The target is an RNase A-like domain-containing protein from Bacillus.

Target sequence, possibly a single domain of the protein: VPGGGLGAHEARGGHLLERHVGKTDEELLQRLESDTRITGASTFTDRATAENIANNVLNNPRNQELIQNWLNNSRNNRPLALPYSGNEIIGRGIQRGSTTIEEMTNAKIILKKDANGKFILTGYPN

Starting antibody Fv, numbered sequentially along each chain: VH: EVQLLESGGGVVQPGGSLRLSCAASGFTSINYPMNWVRQAPGRGLEWVSAIIGIRGSTYYADSVKGRFTISRDNSKNTLYLQMNSLRAEDTAVYYCAKEEALPTDYGPLLAIVYWGQGTLVTVSS VL: DIVMTQSPLSLPVTPGEPASISCRSSQSLLSSTDFDSLDWYLQKPGQSPQLLIYLADYRLSGVPDRFSGSGSGTDFTLKISRVEAEDVGVYYCMQGKKYPFTFGQGTRLEIK

This is the structural model for those sequences.
Amino acid sequence: VPGGGLGAHEARGGHLLERHVGKTDEELLQRLESDTRITGASTFTDRATAENIANNVLNNPRNQELIQNWLNNSRNNRPLALPYSGNEIIGRGIQRGSTTIEEMTNAKIILKKDANGKFILTGYPN
Amino acid sequence: EVQLLESGGGVVQPGGSLRLSCAASGFTSINYPMNWVRQAPGRGLEWVSAIIGIRGSTYYADSVKGRFTISRDNSKNTLYLQMNSLRAEDTAVYYCAKEEALPTDYGPLLAIVYWGQGTLVTVSS
Amino acid sequence: DIVMTQSPLSLPVTPGEPASISCRSSQSLLSSTDFDSLDWYLQKPGQSPQLLIYLADYRLSGVPDRFSGSGSGTDFTLKISRVEAEDVGVYYCMQGKKYPFTFGQGTRLEIK
């Protein structure tokens, strides 16, 4: 993963590994019960999967163009969401109001920028 | 169209009980967090209780814990607040309120958006 | 419980002038979603509360663009760029980070 891997991004203030990697079904349910704002909770299967997805997203040429445009727009300090679509199960999650844990093949990687450039703020399967 | 209609307010003696109802239409109430919020006459807003998720987890303000019970009847799409051991300080207009998923840069996140008209509860000797 | 403190509590304003309302929380409102869980409501006379601003600075669809929210962490501000007569009422901030949800005391905006 560009930028020194997910661990380096987490050290800058990211939360992908802490919140969305290797979570158990009970941890997902507990998050839904404790976090009043979320509509769902999900997790990448493991760290290797999360690193692979983040690497694919950040090295995608179209995403690199979007990232550069976003970095060059000094009036936009909002996070940038980058989608991933795939055919393999990369994680699982549950939506608020659902009785079932669902397998997931898609994801989002969320970037934030600061004075030192950009970093992965978070990411999750969906 | 989302609509919330509260009923069941009235005058009751201290120590008495009332059950408030909130008839919901235009959405399936089990899919959204539902809240009770009250406002004593001439005073500010005070959150009272919420019920969330299909598992029906419930939460209460400290001022009402052990006396009030939030519940819902999914077949009637109706939210309830059972109020027992009522006190003078429980006198208020009680609002039913629905959370809604609103757009953000990360996808939808919840906020309280829809409110009923309120029903007045007066606890008086 | 997270204590929400608004100032001023009374805000007389001349029509066409700006207004600013401050809200301070006893704890950071930055949540697991990486947003500040601070919402602004207006209660017009005789009406139920209505949402204006969610998550500190998102304007609800249909709310006039003269309303804006700002701030982070523990300090938040609602601004009205040009107050109109229809803006009269009581403004509340509310934290939605954790139960119990808590409101500020309210700011009564009046035309002077």

All structures and binding effects described here are computational predictions, and none should be taken as an experimental result.

## Variant 1: heavy-chain 108, light-chain 55 and 97

Heavy-chain Pro108Gly with light-chain Leu55Phe/Lys97Tyr is predicted to destabilize the complex and is set aside. Phe55 rests against target Arg37 as leucine did, and position 108 stays marginal, but Tyr97 loses the backbone hydrogen bond to target Thr36. Target Arg37 also loses heavy-chain Leu109 and light-chain Ser37 as partners, while gaining a bond to the light-chain Gly96 backbone. Disturbance of this target loop may explain the result, though no single mutation can be blamed.

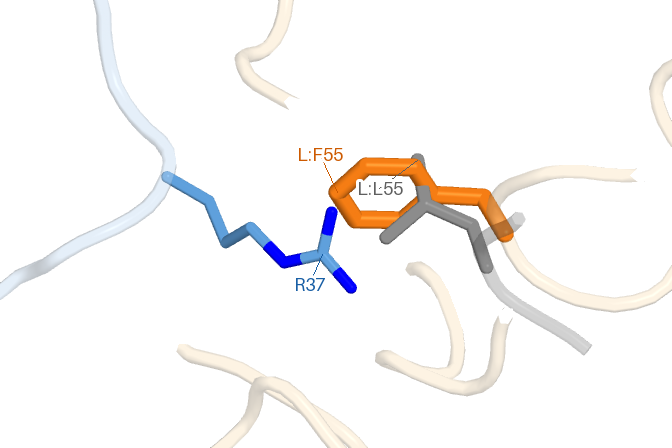
Light-chain Leu55Phe beside target Arg37, with the old side chain in gray, the new one in orange and target residues in blue. Dashes in these pictures mark polar contacts in a single prediction; a bond that most other predictions lack is treated as absent in the text.

## Variant 2: heavy-chain 52

Heavy-chain Ile52Trp leaves predicted affinity about the same and is not kept. Isoleucine in this CDR-H2 position lies against target Glu33. The larger indole also reaches target Leu32 and Arg96, and heavy-chain Tyr59 gains a hydrogen bond to Glu33. Covering more surface here brings no evident benefit.

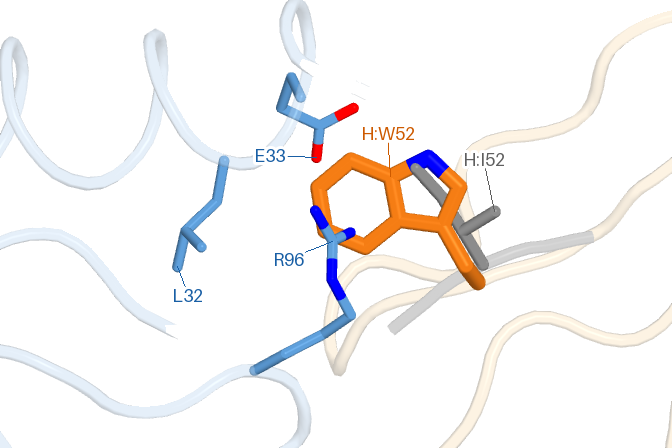
Heavy-chain Ile52Trp with target Leu32, Glu33 and Arg96.

## Variant 3: light-chain 34 and 39

With light-chain Asp34Leu/Asp39Asn, predicted affinity is much lower, and the starting design stays. Both CDR-L1 aspartates face basic residues. Leu34 keeps contact with target Leu121 but gives up the hydrogen bond to His15 and the salt bridge to Arg19. Neutral Asn39 loses the salt bridge to target Arg37, although heavy-chain Glu99 forms one instead. The bridge from heavy-chain Asp105 to target Arg78 also disappears. The combined loss of charge pairing is a plausible cause.

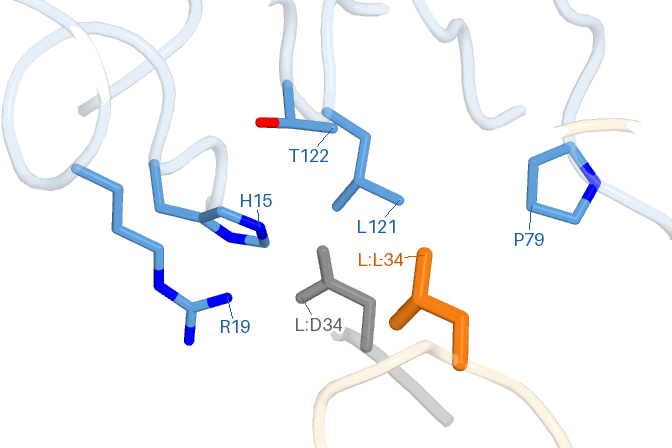
Light-chain Asp34Leu with target His15, Arg19 and Leu121.

## Variant 4: heavy-chain 55, light-chain 39 and 101

Heavy-chain Arg55Asn with light-chain Asp39Met/Phe101Val lowers predicted affinity and is dropped. Position 55 only grazes the target before and after. Met39 cannot pair with target Arg37, which again turns to heavy-chain Glu99. The smaller Val101 no longer reaches target Thr36, and the backbone bond from light-chain Lys97 to that threonine is lost. A looser hold on the Thr36–Arg37 segment may be responsible.

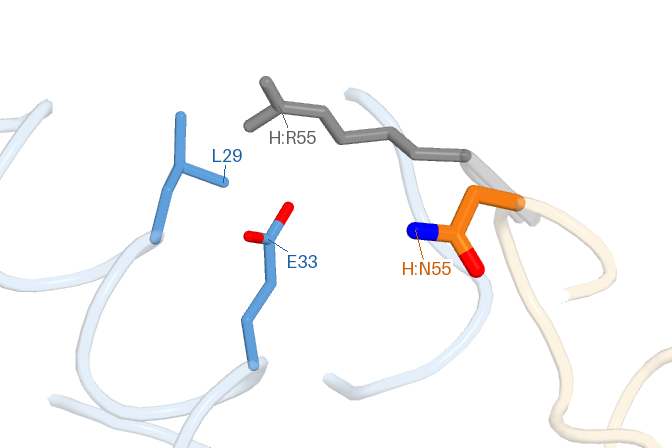
Heavy-chain Arg55Asn near target Leu29 and Glu33.

## Variant 5: heavy-chain 54 and 108

Heavy-chain Ile54Thr/Pro108His is predicted to stabilize the complex and becomes the best design so far. Ile54 lay against target Gly97 and Thr99, whereas threonine keeps only Gly97. His108, like proline, merely brushes target Thr39. The contacts do not explain the gain. A smaller, polar side chain may suit this polar target loop, or removing proline may relax CDR-H3.

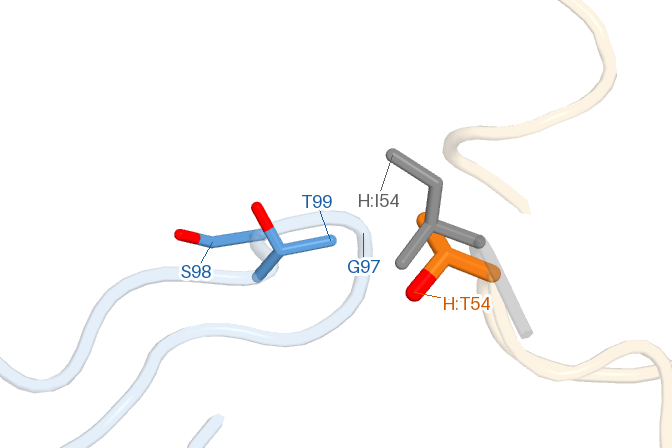
Heavy-chain Ile54Thr beside target Gly97, Ser98 and Thr99.

## Variant 6: heavy-chain 30, 107 and 108

Predicted affinity is higher with heavy-chain Ile30Asn/Gly107Leu/His108Asp, and all three mutations are carried forward. Gly107 hardly reached the target, but leucine lies against Tyr124 on a target strand. Heavy-chain Tyr106 adds a backbone hydrogen bond to target Lys108, and heavy-chain Tyr32 meets target Thr39, while light-chain Tyr58 releases target Arg78. Asn30 and Asp108 remain peripheral. The new nonpolar contact is an attractive explanation, as is added negative charge near a basic surface, but neither is isolated.

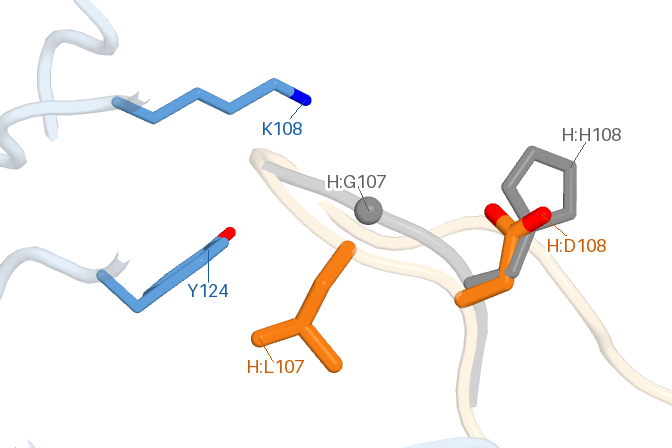
Heavy-chain Gly107Leu/His108Asp with target Lys108 and Tyr124.

## Variant 7: heavy-chain 111, light-chain 39

Heavy-chain Ala111Val with light-chain Asp39Tyr has little effect on predicted affinity and is not adopted. Val111 stays at the fringe of target Arg37, and Tyr39 gives up the salt bridge to it. Heavy-chain Glu99 again supplies a replacement, and light-chain Tyr58 regains target Arg78, perhaps offsetting losses that include the contact of heavy-chain Leu107 with target Tyr124. Asp39 is therefore replaceable in at least one setting.

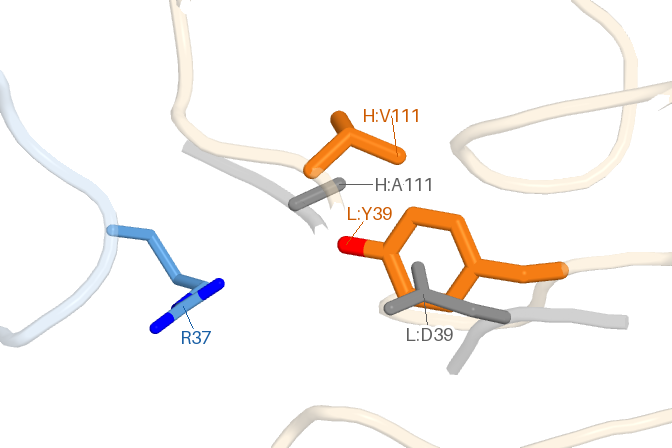
Light-chain Asp39Tyr and heavy-chain Ala111Val around target Arg37.

## Variant 8: heavy-chain 32

Heavy-chain Tyr32Phe is predicted to be roughly neutral, so tyrosine stays. The CDR-H1 ring still meets target Thr39 and now also Arg96, suggesting that the hydroxyl contributes little. Elsewhere, the heavy-chain Arg55 backbone gains a bond to target Glu33, and light-chain Asp34 loses its salt bridge to target Arg19.

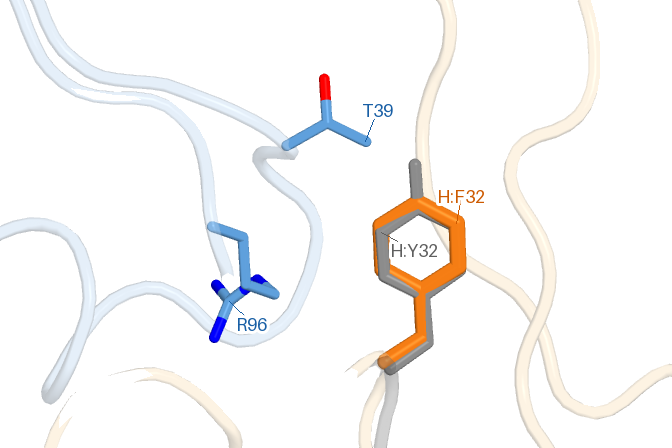
Heavy-chain Tyr32Phe with target Thr39 and Arg96.

## Variant 9: light-chain 34

Light-chain Asp34Trp is predicted to destabilize the complex and is rejected. The indole lies against target His15 and Leu121, but the hydrogen bond to His15 and the salt bridge to Arg19 are gone. A new bond from light-chain Ser32 to target Arg19 evidently does not compensate. This single mutation, consistent with the variant carrying leucine here, suggests that the site prefers a small polar acid to hydrophobic bulk.

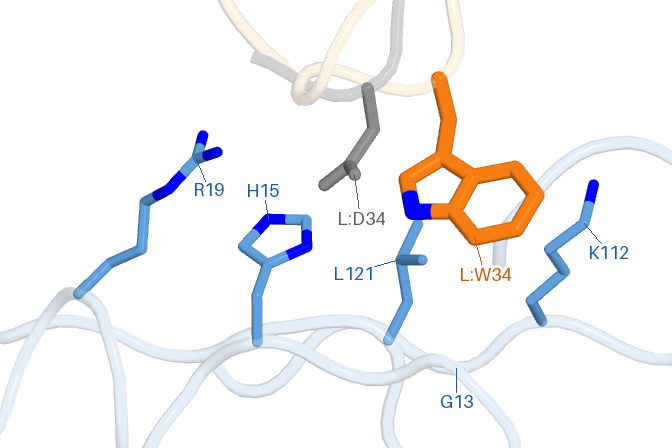
Light-chain Asp34Trp with target His15, Arg19 and Leu121.

## Variant 10: heavy-chain 106, light-chain 55

Predicted affinity hardly moves with heavy-chain Tyr106Ser and light-chain Leu55Phe, and neither is retained. Ser106 loses the contact with target Pro79 and the backbone bond to Lys108, but keeps the Ile110 contact and the backbone bond to Tyr124. Phe55 takes leucine's place against target Arg37, and light-chain Asp57 and Tyr58 gain contacts with target Arg78. In this combination, the aromatic ring at 106 appears dispensable.

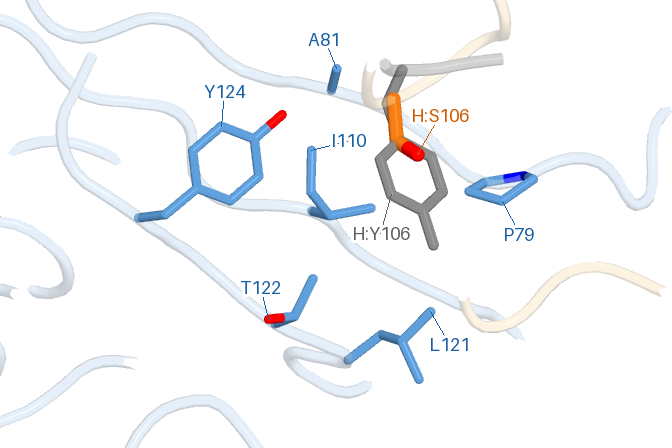
Heavy-chain Tyr106Ser with target Pro79, Ile110 and Tyr124.

## Variant 11: heavy-chain 32, light-chain 39 and 96

Heavy-chain Tyr32Glu with light-chain Asp39Tyr/Gly96Tyr is predicted to destabilize the complex greatly and is discarded. Glu32 loses contact with target Thr39, and Tyr39 again cedes the target Arg37 salt bridge to heavy-chain Glu99. Tyr96 in CDR-L3 leans against Arg37, but the backbone bonds from light-chain 96 and 97 to target Thr36 both vanish. Since Tyr39 was tolerated earlier, crowding by Tyr96 is a reasonable suspect, though Glu32 may contribute.

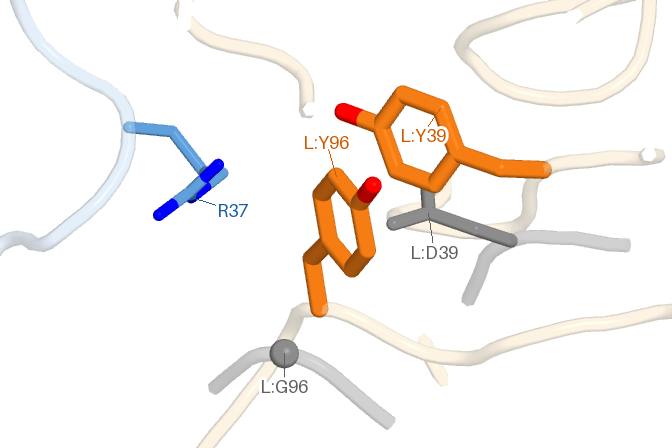
Light-chain Gly96Tyr/Asp39Tyr around target Arg37.

## Variant 12: heavy-chain 53, light-chain 39

Combining heavy-chain Gly53Ile with light-chain Asp39Glu gives essentially unchanged predicted affinity, and the best design so far stands. Position 53 makes no lasting target contact with either residue. The longer Glu39 preserves the salt bridge to target Arg37, which gains heavy-chain Glu99 and light-chain Phe101 as partners while losing light-chain Ser37 and Leu55. The arginine's surroundings seem able to accommodate either acid.

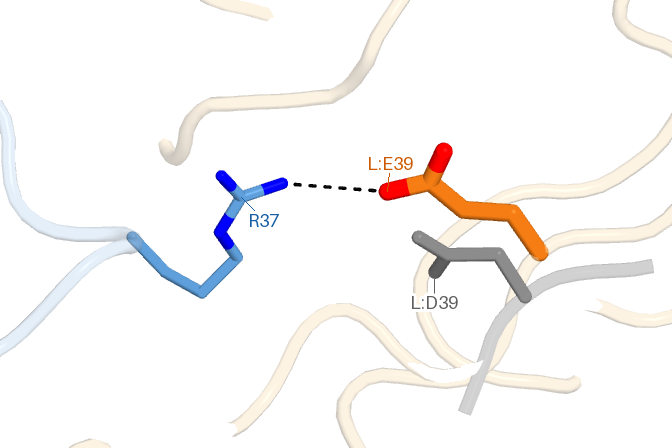
Light-chain Asp39Glu beside target Arg37.

## Variant 13: heavy-chain 32, light-chain 96 and 99

Heavy-chain Tyr32Glu with light-chain Gly96Thr/Tyr99Lys makes no clear difference to predicted affinity and is not kept. Glu32 again leaves target Thr39, and Lys99 only skims target Thr36, where tyrosine rested. Thr96 retains the backbone bond to Thr36 and adds a hydrogen bond to target Arg37, although light-chain Ser37 and Lys97 lose theirs. With Glu32 tolerated here, suspicion for the large loss in variant 11 falls further on Tyr96, alone or together with Tyr39.

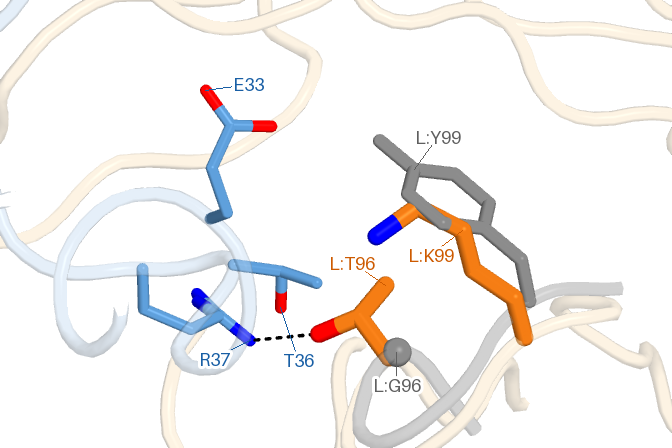
Light-chain Gly96Thr/Tyr99Lys with target Glu33, Thr36 and Arg37.

## Variant 14: heavy-chain 106

Heavy-chain Tyr106Asp gives much lower predicted affinity, so tyrosine remains. Aspartate still touches target Ile110 but loses Pro79 and the backbone bonds to both Lys108 and Tyr124. Serine was tolerated here, albeit alongside another mutation, so losing the ring is unlikely to be the whole explanation. More probably, a charge is costly against this nonpolar patch and unseats the backbone from target Tyr124.

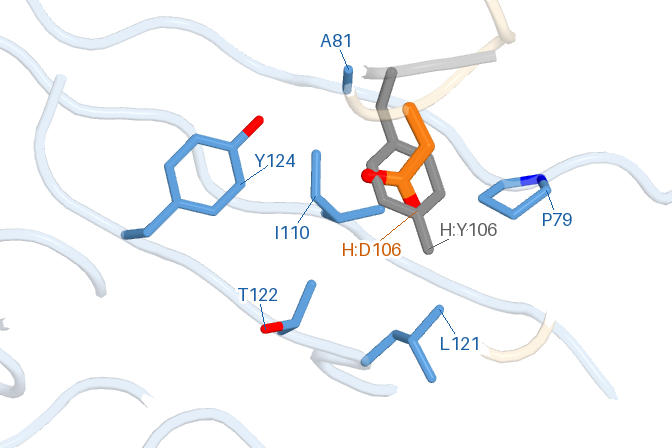
Heavy-chain Tyr106Asp with target Pro79, Ile110 and Tyr124.

## Variant 15: heavy-chain 52

Heavy-chain Ile52Ser is predicted to stabilize the complex and is carried forward. Serine gives up the contact with target Glu33 and only lightly touches Arg96, so no new interaction accounts for the gain. A small hydroxyl group may leave these charged residues better solvated than a hydrophobic side chain does, which would also fit the lack of benefit from tryptophan.

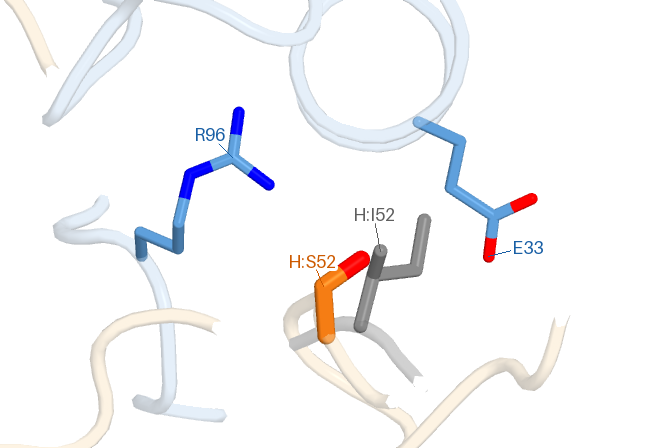
Heavy-chain Ile52Ser near target Glu33 and Arg96.

## Variant 16: heavy-chain 31 and 54

With heavy-chain Asn31Arg/Thr54Gly, predicted affinity is about level, and the mutations are not adopted. Arg31 trades a hydrogen bond to the target Gly97 backbone for contact along Gly97 and Ser98. Gly54 loses the contacts with target Leu29 and Thr99 that threonine makes in the best design so far. Either the effects cancel or this edge of the interface is permissive.

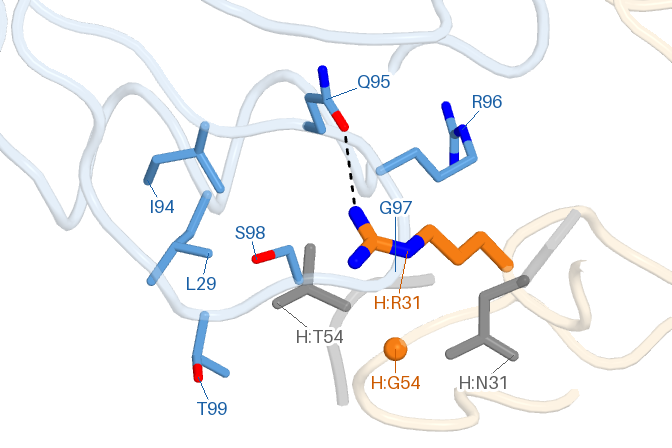
Heavy-chain Thr54Gly/Asn31Arg with target Leu29, Gly97, Ser98 and Thr99.

## What the target favors

The best design overall is variant 15, which carries heavy-chain Ile30Asn/Ile52Ser/Ile54Thr/Gly107Leu/Pro108Asp and the original light chain. Its predicted affinity is much higher than that of the starting design, and its interface is modelled with confidence.

Final sequence: VH: EVQLLESGGGVVQPGGSLRLSCAASGFTSNNYPMNWVRQAPGRGLEWVSAISGTRGSTYYADSVKGRFTISRDNSKNTLYLQMNSLRAEDTAVYYCAKEEALPTDYLDLLAIVYWGQGTLVTVSS VL: DIVMTQSPLSLPVTPGEPASISCRSSQSLLSSTDFDSLDWYLQKPGQSPQLLIYLADYRLSGVPDRFSGSGSGTDFTLKISRVEAEDVGVYYCMQGKKYPFTFGQGTRLEIK

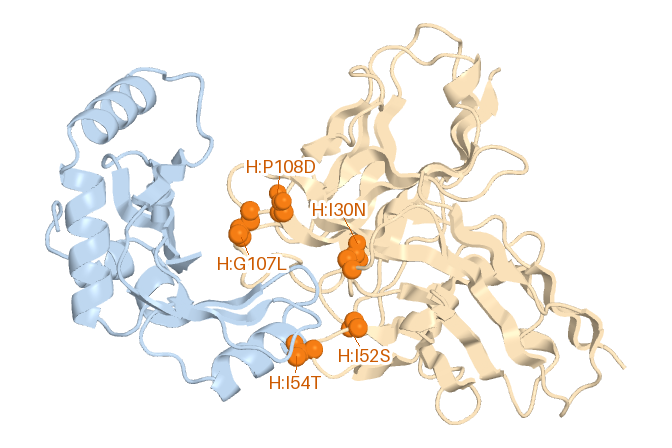
The final complex, with the target in pale blue, the antibody in pale orange and side chains that differ from the start as orange spheres.

The predictions favor a close hold on the target's Thr36–Arg37 loop. Heavy-chain Leu109 and Leu110 and light-chain Leu55 provide nonpolar contact with Arg37, and the Leu110 backbone hydrogen-bonds to it. Target Thr36 is held by the backbone of light-chain 96 and 97 and the rings of light-chain Tyr99 and Phe101. Light-chain 96 appears best kept small, as glycine or threonine.

Acids suit the target's arginines. Light-chain Asp34 pairs with Arg19 and also bonds to His15, while heavy-chain Asp105 and light-chain Asp57 pair with Arg78. Arg37 accepts aspartate or glutamate at light-chain 39. Heavy-chain Glu99 can stand in, but no variant lacking an acid at 39 raises predicted affinity.

Against target Pro79, Ile110 and Tyr124, the models favor an uncharged heavy-chain 106 that keeps its backbone bond to Tyr124, probably helped by leucine at 107. Near target Glu33 and the Arg96–Thr99 loop, they favor small polar residues: serine at heavy-chain 52 and, less certainly, threonine at 54.

The changes to avoid, on these predictions, are aspartate at heavy-chain 106, hydrophobic bulk at light-chain 34, and combinations that crowd or loosen the hold on target Thr36 and Arg37.